# Substitutions in a minibinder against an IS3 family transposase

The target was an IS3 family transposase from Erysipelotrichales, possibly a single domain of it.

Target sequence: MKNNRKPNLLKRRFRLARPNEILLTDVSYLKYSTNKTEYFSCIKDAVTGRIVNHVISSANDLSLATDTIACLDSTENTLFHSDQGILYFNNEFQNKLKELGYEQSMSRRGNCWDNSSQESYFGHMKDECDFSKCSTPEDVKKVVDEYVYYYNYERPQWSRNKMTPVDYENYLNSMPEGEYSEYMEIEQEKYDKMMEKAGIKALKR

Starting minibinder sequence: DLNKEFKTALKKFMKIYPVNSEDLKKDLKKLIDELDKEDDHENTRKVAKIIRRILRKYPSDEDPYDIMVLLEVMLDIIEKQMQ

This is the structural model for those sequences.
């Protein structure tokens, strides 16, 4: 267990990352009906916000985590980032990820800011979905599947050039190499200037 | 206090960036009113709901970009803290 801890590599790579170079994963639980819970596991592209894959299960066990990465393509240049959840320490999970060529990264203990993009997605889903009429796990899955599609294809995000995650991914992938780094640096400058004007100190870097 | 930081930032941005939509002005005022309340668990959830509604309702190129991005940032901060 202790030897399976991975370093936090997120800040070293995020600045000029391309789509599919940094993937984030986390688990959230979805309460429905009286005292029922489903577990939602997903992979999100850190740059575009696209939900790459998701799994719903009644059990928060190893198969939830391994099923979530089962559909991933092999890669040579992708960071896979999570918190220090117990499932991400498991040898089978880590070996499968390594076999696909992913470099694993973990948030430091108690540092929720490194995985904040995932928390925003869970907030959107829980607020915008209506689970009150769900009575079975299949009902929950249907609601979630429809929301993931909506989020990826139909929900624009202001900070991502007012595009849906899929449209933003296509937009970024269409850029010539030299223009990409310049675009991302300009966007980072806009964000930094906005934060300076706002004076919000809650973001701890 | 996080609500005070949010309110201060939002009021500052509204002075800098014109809000041409009367409906958006009304919705932003509603958000400010909620930010003036006690910062408890229910208040935080209600603030988040108001922000999400504004972000879904006003997807126009005519809306004040910097204010809308500020709202997205505020929501990200809220979601981190509700963890």
């Amino acid at each position: 267990m202790k030897n399976n801890r991975k370093p936090n590599l997120l800040k070293r790579r995020f600045r000029l990352a391309r789509p599919n170079e940094i993937l984030l994963t986390d688990v959230s639980y979805l309460k429905y009906s009286t005292n029922k819970t489903e577990y939602f596991s997903c992979i999100k592209d850190a740059v575009t916000g696209r939900i790459v894959n998701h799994v719903i299960s009644s059990a928060n066990d190893l198969s939830l985590a391994t099923d979530t990465i089962a559909c991933l393509d092999s890669t040579e240049n992708t960071l896979f980032h999570s918190d220090q959840g117990i499932l991400y320490f498991n040898n089978e999970f880590q070996n499968k990820l390594k076999e696909l060529g992913y470099e694993q990264s973990m948030s430091r203990r108690g540092n929720c800011w490194d995985n904040s993009s995932q928390e925003s997605y869970f907030g959107h889903m829980k607020d915008e979905c209506d689970f009150s009429k769900c009575s079975t796990p299949e009902d929950v899955k249907k609601v979630v599947d429809e929301y993931v599609y909506y989020y990826n294809y139909e929900r624009p995000q202001w900070s991502r050039n007012k595009m849906t995650p899929v449209d933003y991914e296509n937009y970024l992938n269409s850029m010539p190499e030299g223009e990409y780094s310049e675009y991302m640096e300009i966007e980072q400058e806009k964000y930094d200037k906005m934060m300076e004007k706002a004076g919000i100190k809650a973001l701890k870097r | 206090d996080l609500n005070k930081e949010f309110k201060t930032a939002l009021k500052k941005f509204m002075k800098i960036y014109p809000v041409n939509s009367e409906d958006l002005k009304k919705d932003l005022k509603k958000l400010i009113d909620e930010l003036d309340k006690e910062d408890d668990h229910e208040n935080t959830r209600k603030v988040a709901k108001i922000i999400r509604r504004i972000l879904r309702k006003y997807p126009s190129d005519e809306d004040p970009y910097d204010i809308m991005v500020l709202l997205e940032v505020m929501l990200d901060i809220i979601e981190k803290q509700m963890q």

All structures and binding effects described here were computed, not measured, and would need testing at the bench.

## Glu5→Ala/Ala9→Met

With Glu5→Ala/Ala9→Met in binder helix 1, predicted affinity fell far below that of the starting design, which served as the parent. Glu5 had hydrogen-bonded to the backbone of target Lys201, and Ala9 had rested against target Ala198 and Ile200. The new design could not be placed reliably on the target. Alanine cannot make the side-chain hydrogen bond, and methionine may have been too large for a space suited to a methyl group, but the two effects were not separated.

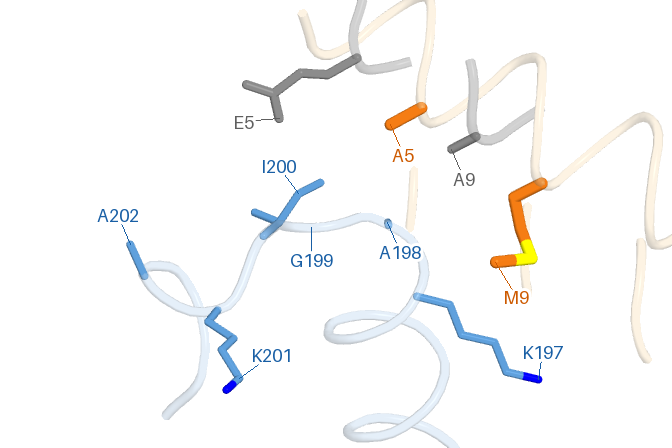
Binder Glu5→Ala/Ala9→Met near target Ala198, Ile200 and Lys201, with old side chains in gray, new ones in orange and target residues in blue. The close-ups each come from a single predicted structure, whose polar contacts are dashed; the text follows the consensus of the predictions, so the two can differ.

## Phe6→Leu/Glu72→Gln

The Phe6→Leu/Glu72→Gln design came out far behind the parent in the prediction. Phe6, in helix 1, had packed against target Ile200, which leucine only grazed. Glu72, in helix 4, had lain against target Trp158 and hydrogen-bonded to the backbone of Trp158 and Ser159 and to the Ser159 side chain. Glutamine merely brushed target Ser120 and His124, and binder Asp76 lost its hydrogen bond to Ser120. A carboxylate accepts hydrogen bonds through both oxygens, so it plausibly suited this target loop better than an amide, although the smaller residue at position 6 may also have mattered.

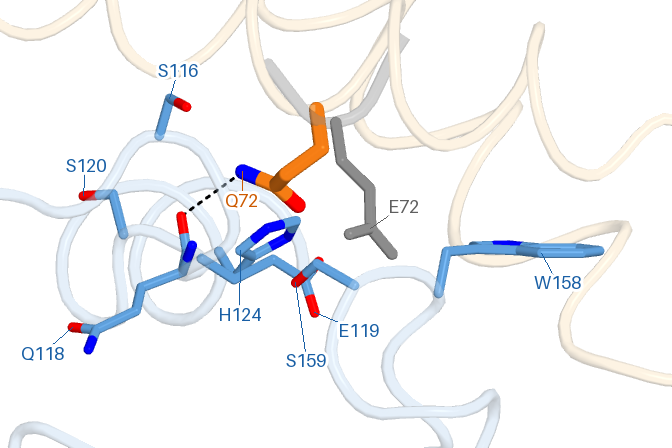
Binder Glu72→Gln with target residues including Ser120, His124, Trp158 and Ser159.

## Phe6→Asn/Tyr17→Trp

Phe6→Asn/Tyr17→Trp made the design much less likely to bind, by the model. In the parent, Phe6 covered target Ile200, while Tyr17, in the loop after helix 1, hydrogen-bonded to target Lys197. No dependable complex emerged for the variant. Polar asparagine is a poor partner for isoleucine and tryptophan lacks the tyrosine hydroxyl, so either substitution could have contributed.

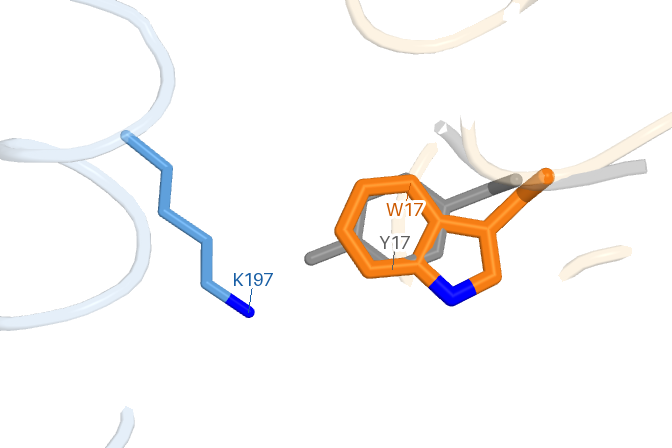
Binder Tyr17→Trp beside target Lys197.

## Phe6→Gln/Arg52→Glu

The design carrying Phe6→Gln/Arg52→Glu was expected to be a much weaker binder than the parent. Arg52, in helix 3, had lain along target Gly123, His124 and Asp127, with a hydrogen bond to the Gly123 backbone and a salt bridge to Asp127. The variant's binding mode was uncertain. Glutamate would probably be repelled by target Asp127 and Glu128, while glutamine at position 6 would give up the hydrophobic ring that had met target Ile200.

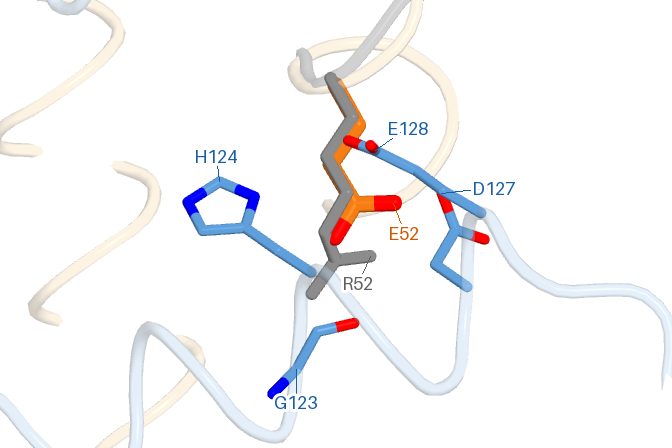
Binder Arg52→Glu, overlaid on the parent's pose, with target Gly123, His124, Asp127 and Glu128.

## Leu55→Lys/Tyr65→Val

Predicted affinity fell sharply with Leu55→Lys/Tyr65→Val. Both binder residues had faced target Trp158, with Leu55 touching it lightly from helix 3 and Tyr65 packing against it from helix 4. The model found no convincing placement for this design. A charge beside the indole, together with a shorter, β-branched side chain in place of tyrosine, may have spoiled the surface that received the tryptophan.

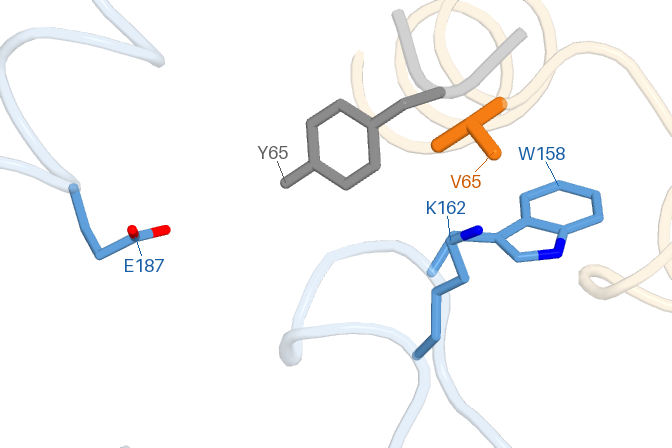
Binder Tyr65→Val with target Trp158, Lys162 and Glu187.

## Asp63→Glu/Lys80→Tyr

Asp63→Glu/Lys80→Tyr came out about level with the parent in the prediction and was not carried forward. In the loop before helix 4, Glu63 leaned on target Trp158 as aspartate had. In helix 4, Tyr80 kept the lysine's contact with target Trp113 and also reached Asn111 and Cys112. The salt bridge to target Asp127 passed from binder Arg52 to Arg56. The broader contact at position 80 thus came with no evident net benefit.

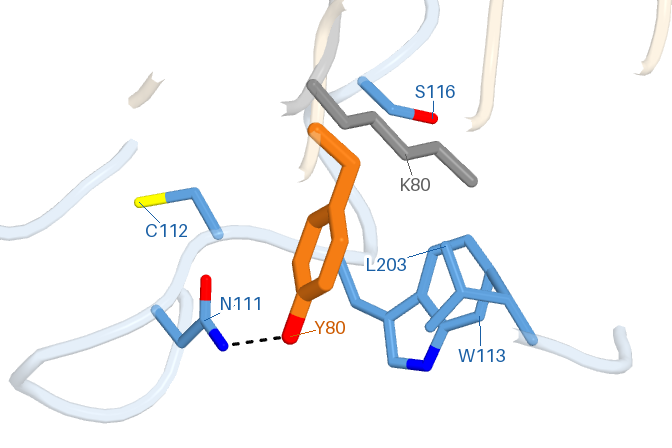
Binder Lys80→Tyr with target residues including Asn111, Cys112 and Trp113.

## Glu5→Ala/Arg52→Glu

Combining Glu5→Ala/Arg52→Glu left the design far behind the parent in the prediction. It removed the side chains that had bonded to the backbone of target Lys201 and paired with target Asp127, and no trustworthy arrangement of the two chains was found. Charge repulsion at position 52 was again a reasonable explanation. However, each substitution had also fared badly with a different partner, and neither was tested alone.

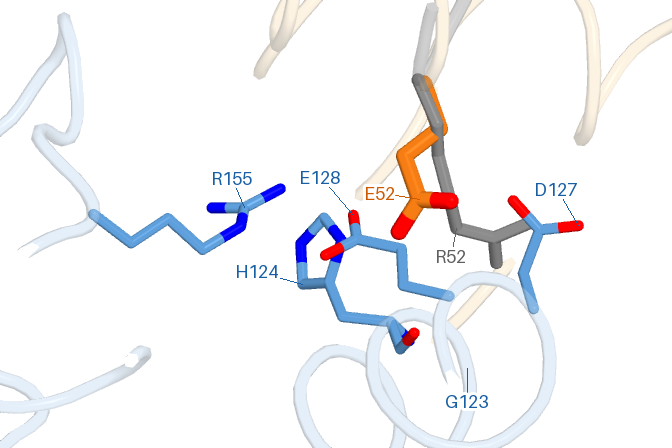
Binder Arg52→Glu, superimposed on the parent's pose, near target Asp127, Glu128 and Arg155.

## Lys12→Asn/Phe13→Tyr

By the model, Lys12→Asn/Phe13→Tyr in helix 1 made binding much less likely. Lys12 had hydrogen-bonded to the backbone of target Lys197, whereas the shorter asparagine made no lasting contact. Tyr13 preserved the phenylalanine's packing against target Met194, Lys197 and Ala198 and added a hydrogen bond to the Met194 backbone. Losing the lysine's reach may have outweighed that addition, or the hydroxyl may have been costly to bury.

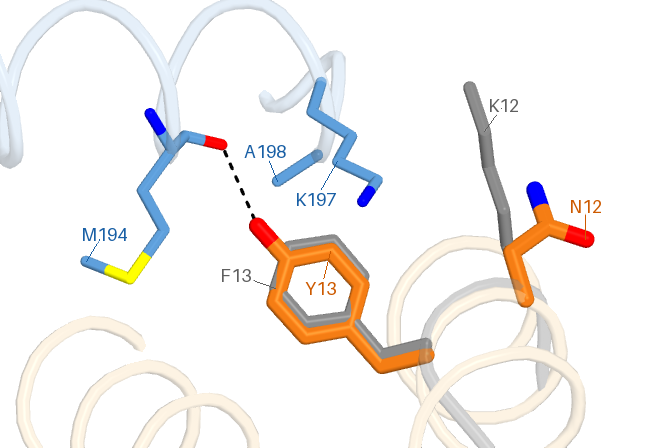
Binder Lys12→Asn/Phe13→Tyr with target Met194, Lys197 and Ala198.

## Ala48→Arg/Pro59→Met

Predicted affinity rose sharply with Ala48→Arg/Pro59→Met, and this design became the parent. Ala48, in helix 3, had made no persistent contact, but arginine reached target Asp127 and formed a salt bridge. In the following loop, Pro59 had only skimmed target Trp158. Methionine settled against target Pro156, Trp158 and Lys162, and its backbone hydrogen-bonded to Lys162.

Neighboring contacts shifted as well. The backbone of binder Leu55 gained a hydrogen bond to target Trp158. Binder Arg52 gained a salt bridge to target Glu128, although it stopped packing against His124 and Asp127 and came close to the similarly charged Arg155. Binder Arg56 no longer packed against target Glu128. Better charge pairing and fuller enclosure of the tryptophan probably both helped, in unknown proportions.

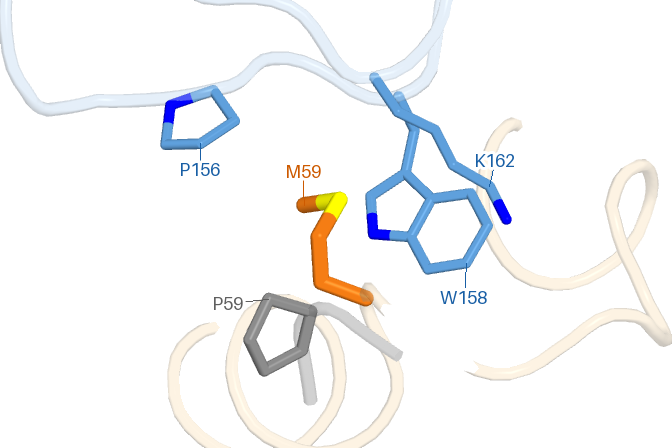
Binder Pro59→Met with target Pro156, Trp158 and Lys162.

## Met59→Leu/Ile77→Phe

Met59→Leu/Ile77→Phe was expected to give a far weaker binder than the new parent. Met59 had spanned target Pro156, Trp158 and Lys162, and Ile77, in helix 4, had fitted against target Ala202 and Leu203. The variant had no well-defined position on the target. Both substitutions preserved hydrophobicity, which suggests a problem of shape: branched leucine may not follow the path of methionine, or phenylalanine may be too bulky at position 77.

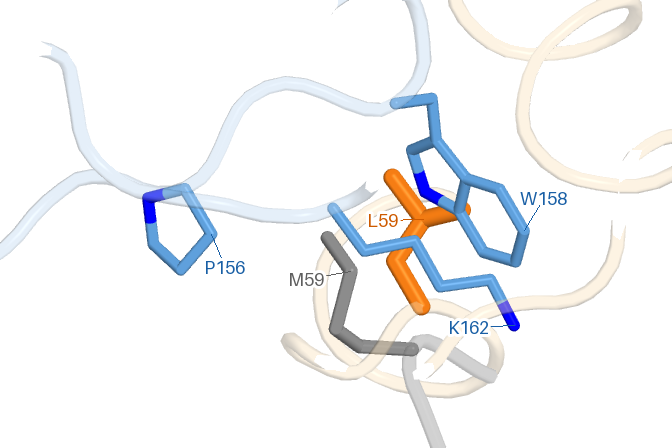
Binder Met59→Leu, overlaid on the parent's pose, with target Pro156, Trp158 and Lys162.

## Lys12→Arg/Glu79→Gln

Lys12→Arg/Glu79→Gln left predicted affinity essentially unchanged, and the parent was retained. Arg12 kept the hydrogen bond to the backbone of target Lys197 and also bonded to that of Ala198. Glu79, in helix 4, had lain against target Gly123, His124 and Asp127, bringing like charges together. Gln79 instead hydrogen-bonded to Asp127 and packed against Ser120, Gly123 and His124. These changes looked favorable, so the contacts did not explain the lack of a gain.

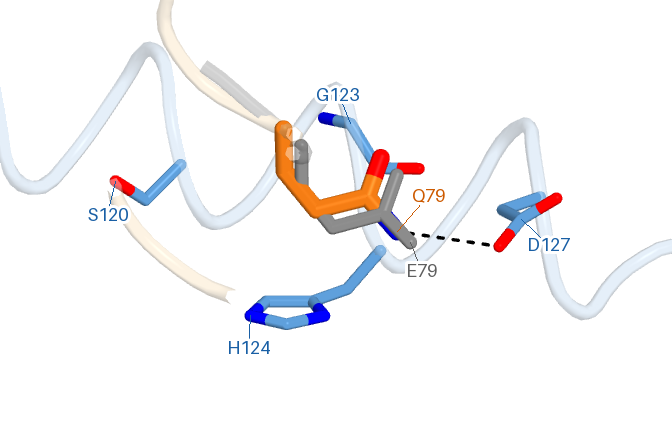
Binder Glu79→Gln with target Ser120, Gly123, His124 and Asp127.

## Arg52→Phe/Leu70→Val

The prediction put Arg52→Phe/Leu70→Val far behind the parent. Arg52 had formed salt bridges with target Asp127 and Glu128 and a hydrogen bond with His124. Leu70, in helix 4, had made only glancing contact with target Met194, Ala198 and Ile200. The new complex could not be modelled with confidence. Phenylalanine's inability to pair with the acidic residues was a likely cause, although valine may also have unsettled the binder's helix.

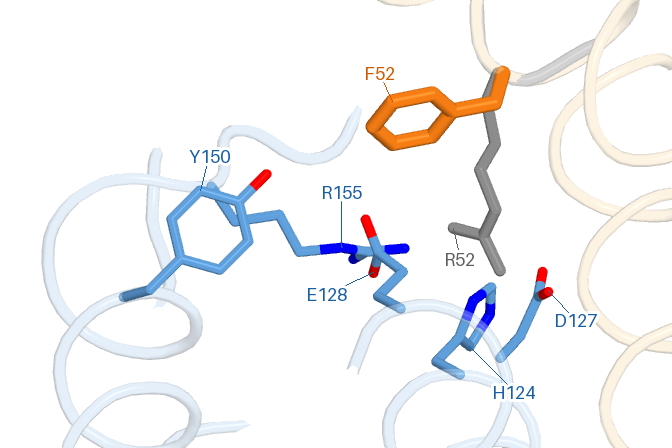
Binder Arg52→Phe, placed on the parent's pose, with target residues including His124, Asp127 and Glu128.

## Leu55→Phe/Glu72→Phe

With Leu55→Phe/Glu72→Phe, the model judged binding much less likely. Leu55 had packed against target Trp158 and bonded to it through its own backbone. Glu72 had lain against target Gln157 and Trp158 while hydrogen-bonding to Trp158 and Ser159. No reliable binding geometry was obtained. A phenyl ring cannot replace the carboxylate's hydrogen bonds, and the added bulk may have crowded the target loop.

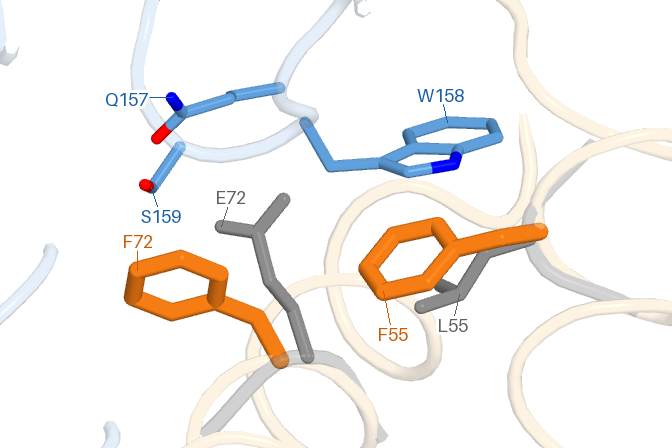
Binder Leu55→Phe/Glu72→Phe, superimposed on the parent's pose, with target Gln157, Trp158 and Ser159.

## Tyr17→Asp/Glu72→Leu

A large fall in predicted affinity followed Tyr17→Asp/Glu72→Leu. The substitutions removed the hydroxyl that had bonded to target Lys197 and the carboxylate that had held target Trp158 and Ser159, and the variant's placement was unresolved. Glutamine, phenylalanine and leucine at position 72 had all appeared in much poorer designs. This pointed to a need for glutamate there, although each had been accompanied by another substitution.

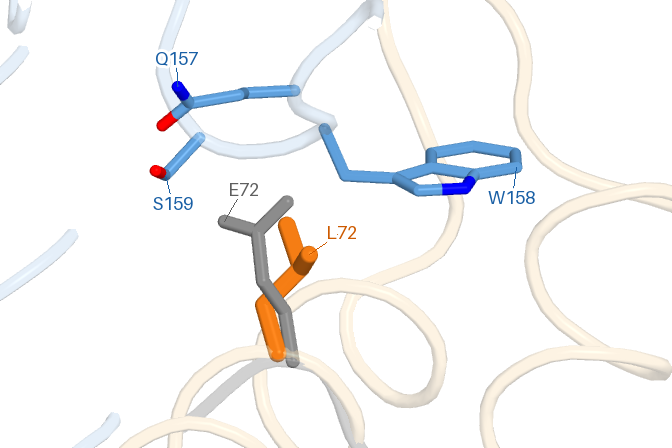
Binder Glu72→Leu, overlaid on the parent's pose, with target Gln157, Trp158 and Ser159.

## Glu79→Val/Lys80→Ala

Glu79→Val/Lys80→Ala, near the end of helix 4, came out ahead of the parent in the prediction and was kept. Valine packed against target Ser120, Gly123 and His124 without placing a negative charge beside Asp127. Lys80 had touched target Ser116 and Glu119 and hydrogen-bonded to Ser116, whereas alanine retained only the Glu119 contact. Relief of repulsion may have helped, but the Gln79 design had removed the same charge without a net gain. The compact nonpolar surface of valine, the helix-favoring alanine, or both may therefore have mattered.

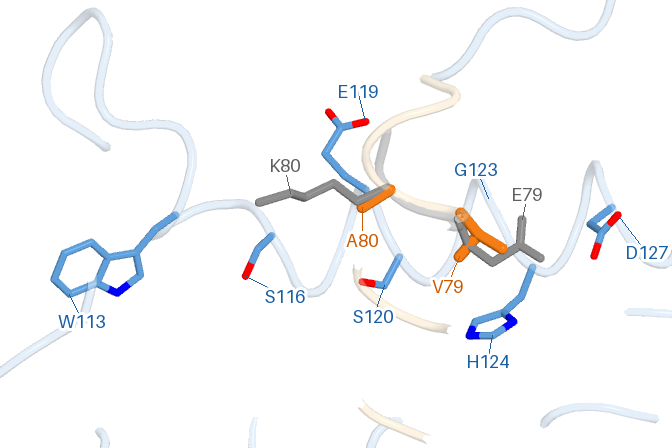
Binder Glu79→Val/Lys80→Ala with target residues including Ser116, Glu119, Ser120, Gly123, His124 and Asp127.

## Ala48→Arg/Pro59→Met/Glu79→Val/Lys80→Ala

The best design overall carried Ala48→Arg/Pro59→Met/Glu79→Val/Lys80→Ala. It was expected to be a much stronger binder than the starting design, and its interface was predicted with confidence.

Final minibinder sequence: DLNKEFKTALKKFMKIYPVNSEDLKKDLKKLIDELDKEDDHENTRKVRKIIRRILRKYMSDEDPYDIMVLLEVMLDIIVAQMQ

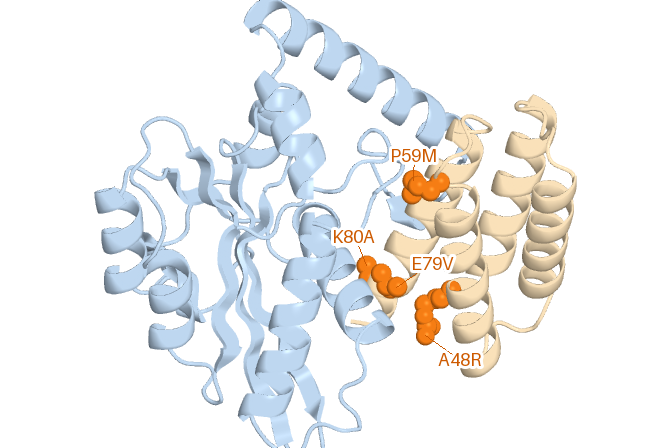
The whole final complex, with the target in pale blue, the binder in pale orange and side chains that differ from the start as orange spheres.

The predictions favored a binder that engaged three regions of the target, although the paired substitutions leave each single-position preference an inference. At the target loop containing Trp158, they favored hydrophobic or aromatic side chains around the indole, supplied by binder Leu55, Met59, Tyr65, Met68 and Val69, with Glu72 accepting hydrogen bonds from the loop. Along the target helix bearing Asp127 and Glu128, they favored arginines at binder positions 48, 52 and 56, with small nonpolar residues at 79 and 80 facing its preceding turns. Across target Met194 to Leu203, they favored retaining the nonpolar packing of binder Phe6, Ala9, Phe13 and Ile77, bordered by hydrogen bonds from Glu5, Tyr17 and a long basic residue at position 12.

The changes to avoid, by the model, were replacing binder Glu72, removing or reversing the charge of Arg52, and trading Phe6 or Tyr65 for smaller side chains. Shortening the hydrogen-bonding residues at positions 5, 12 and 17, adding bulk at 9, 55 or 77, or placing a charge at 55 also accompanied large predicted losses. Additional contacts alone did not reliably raise predicted affinity.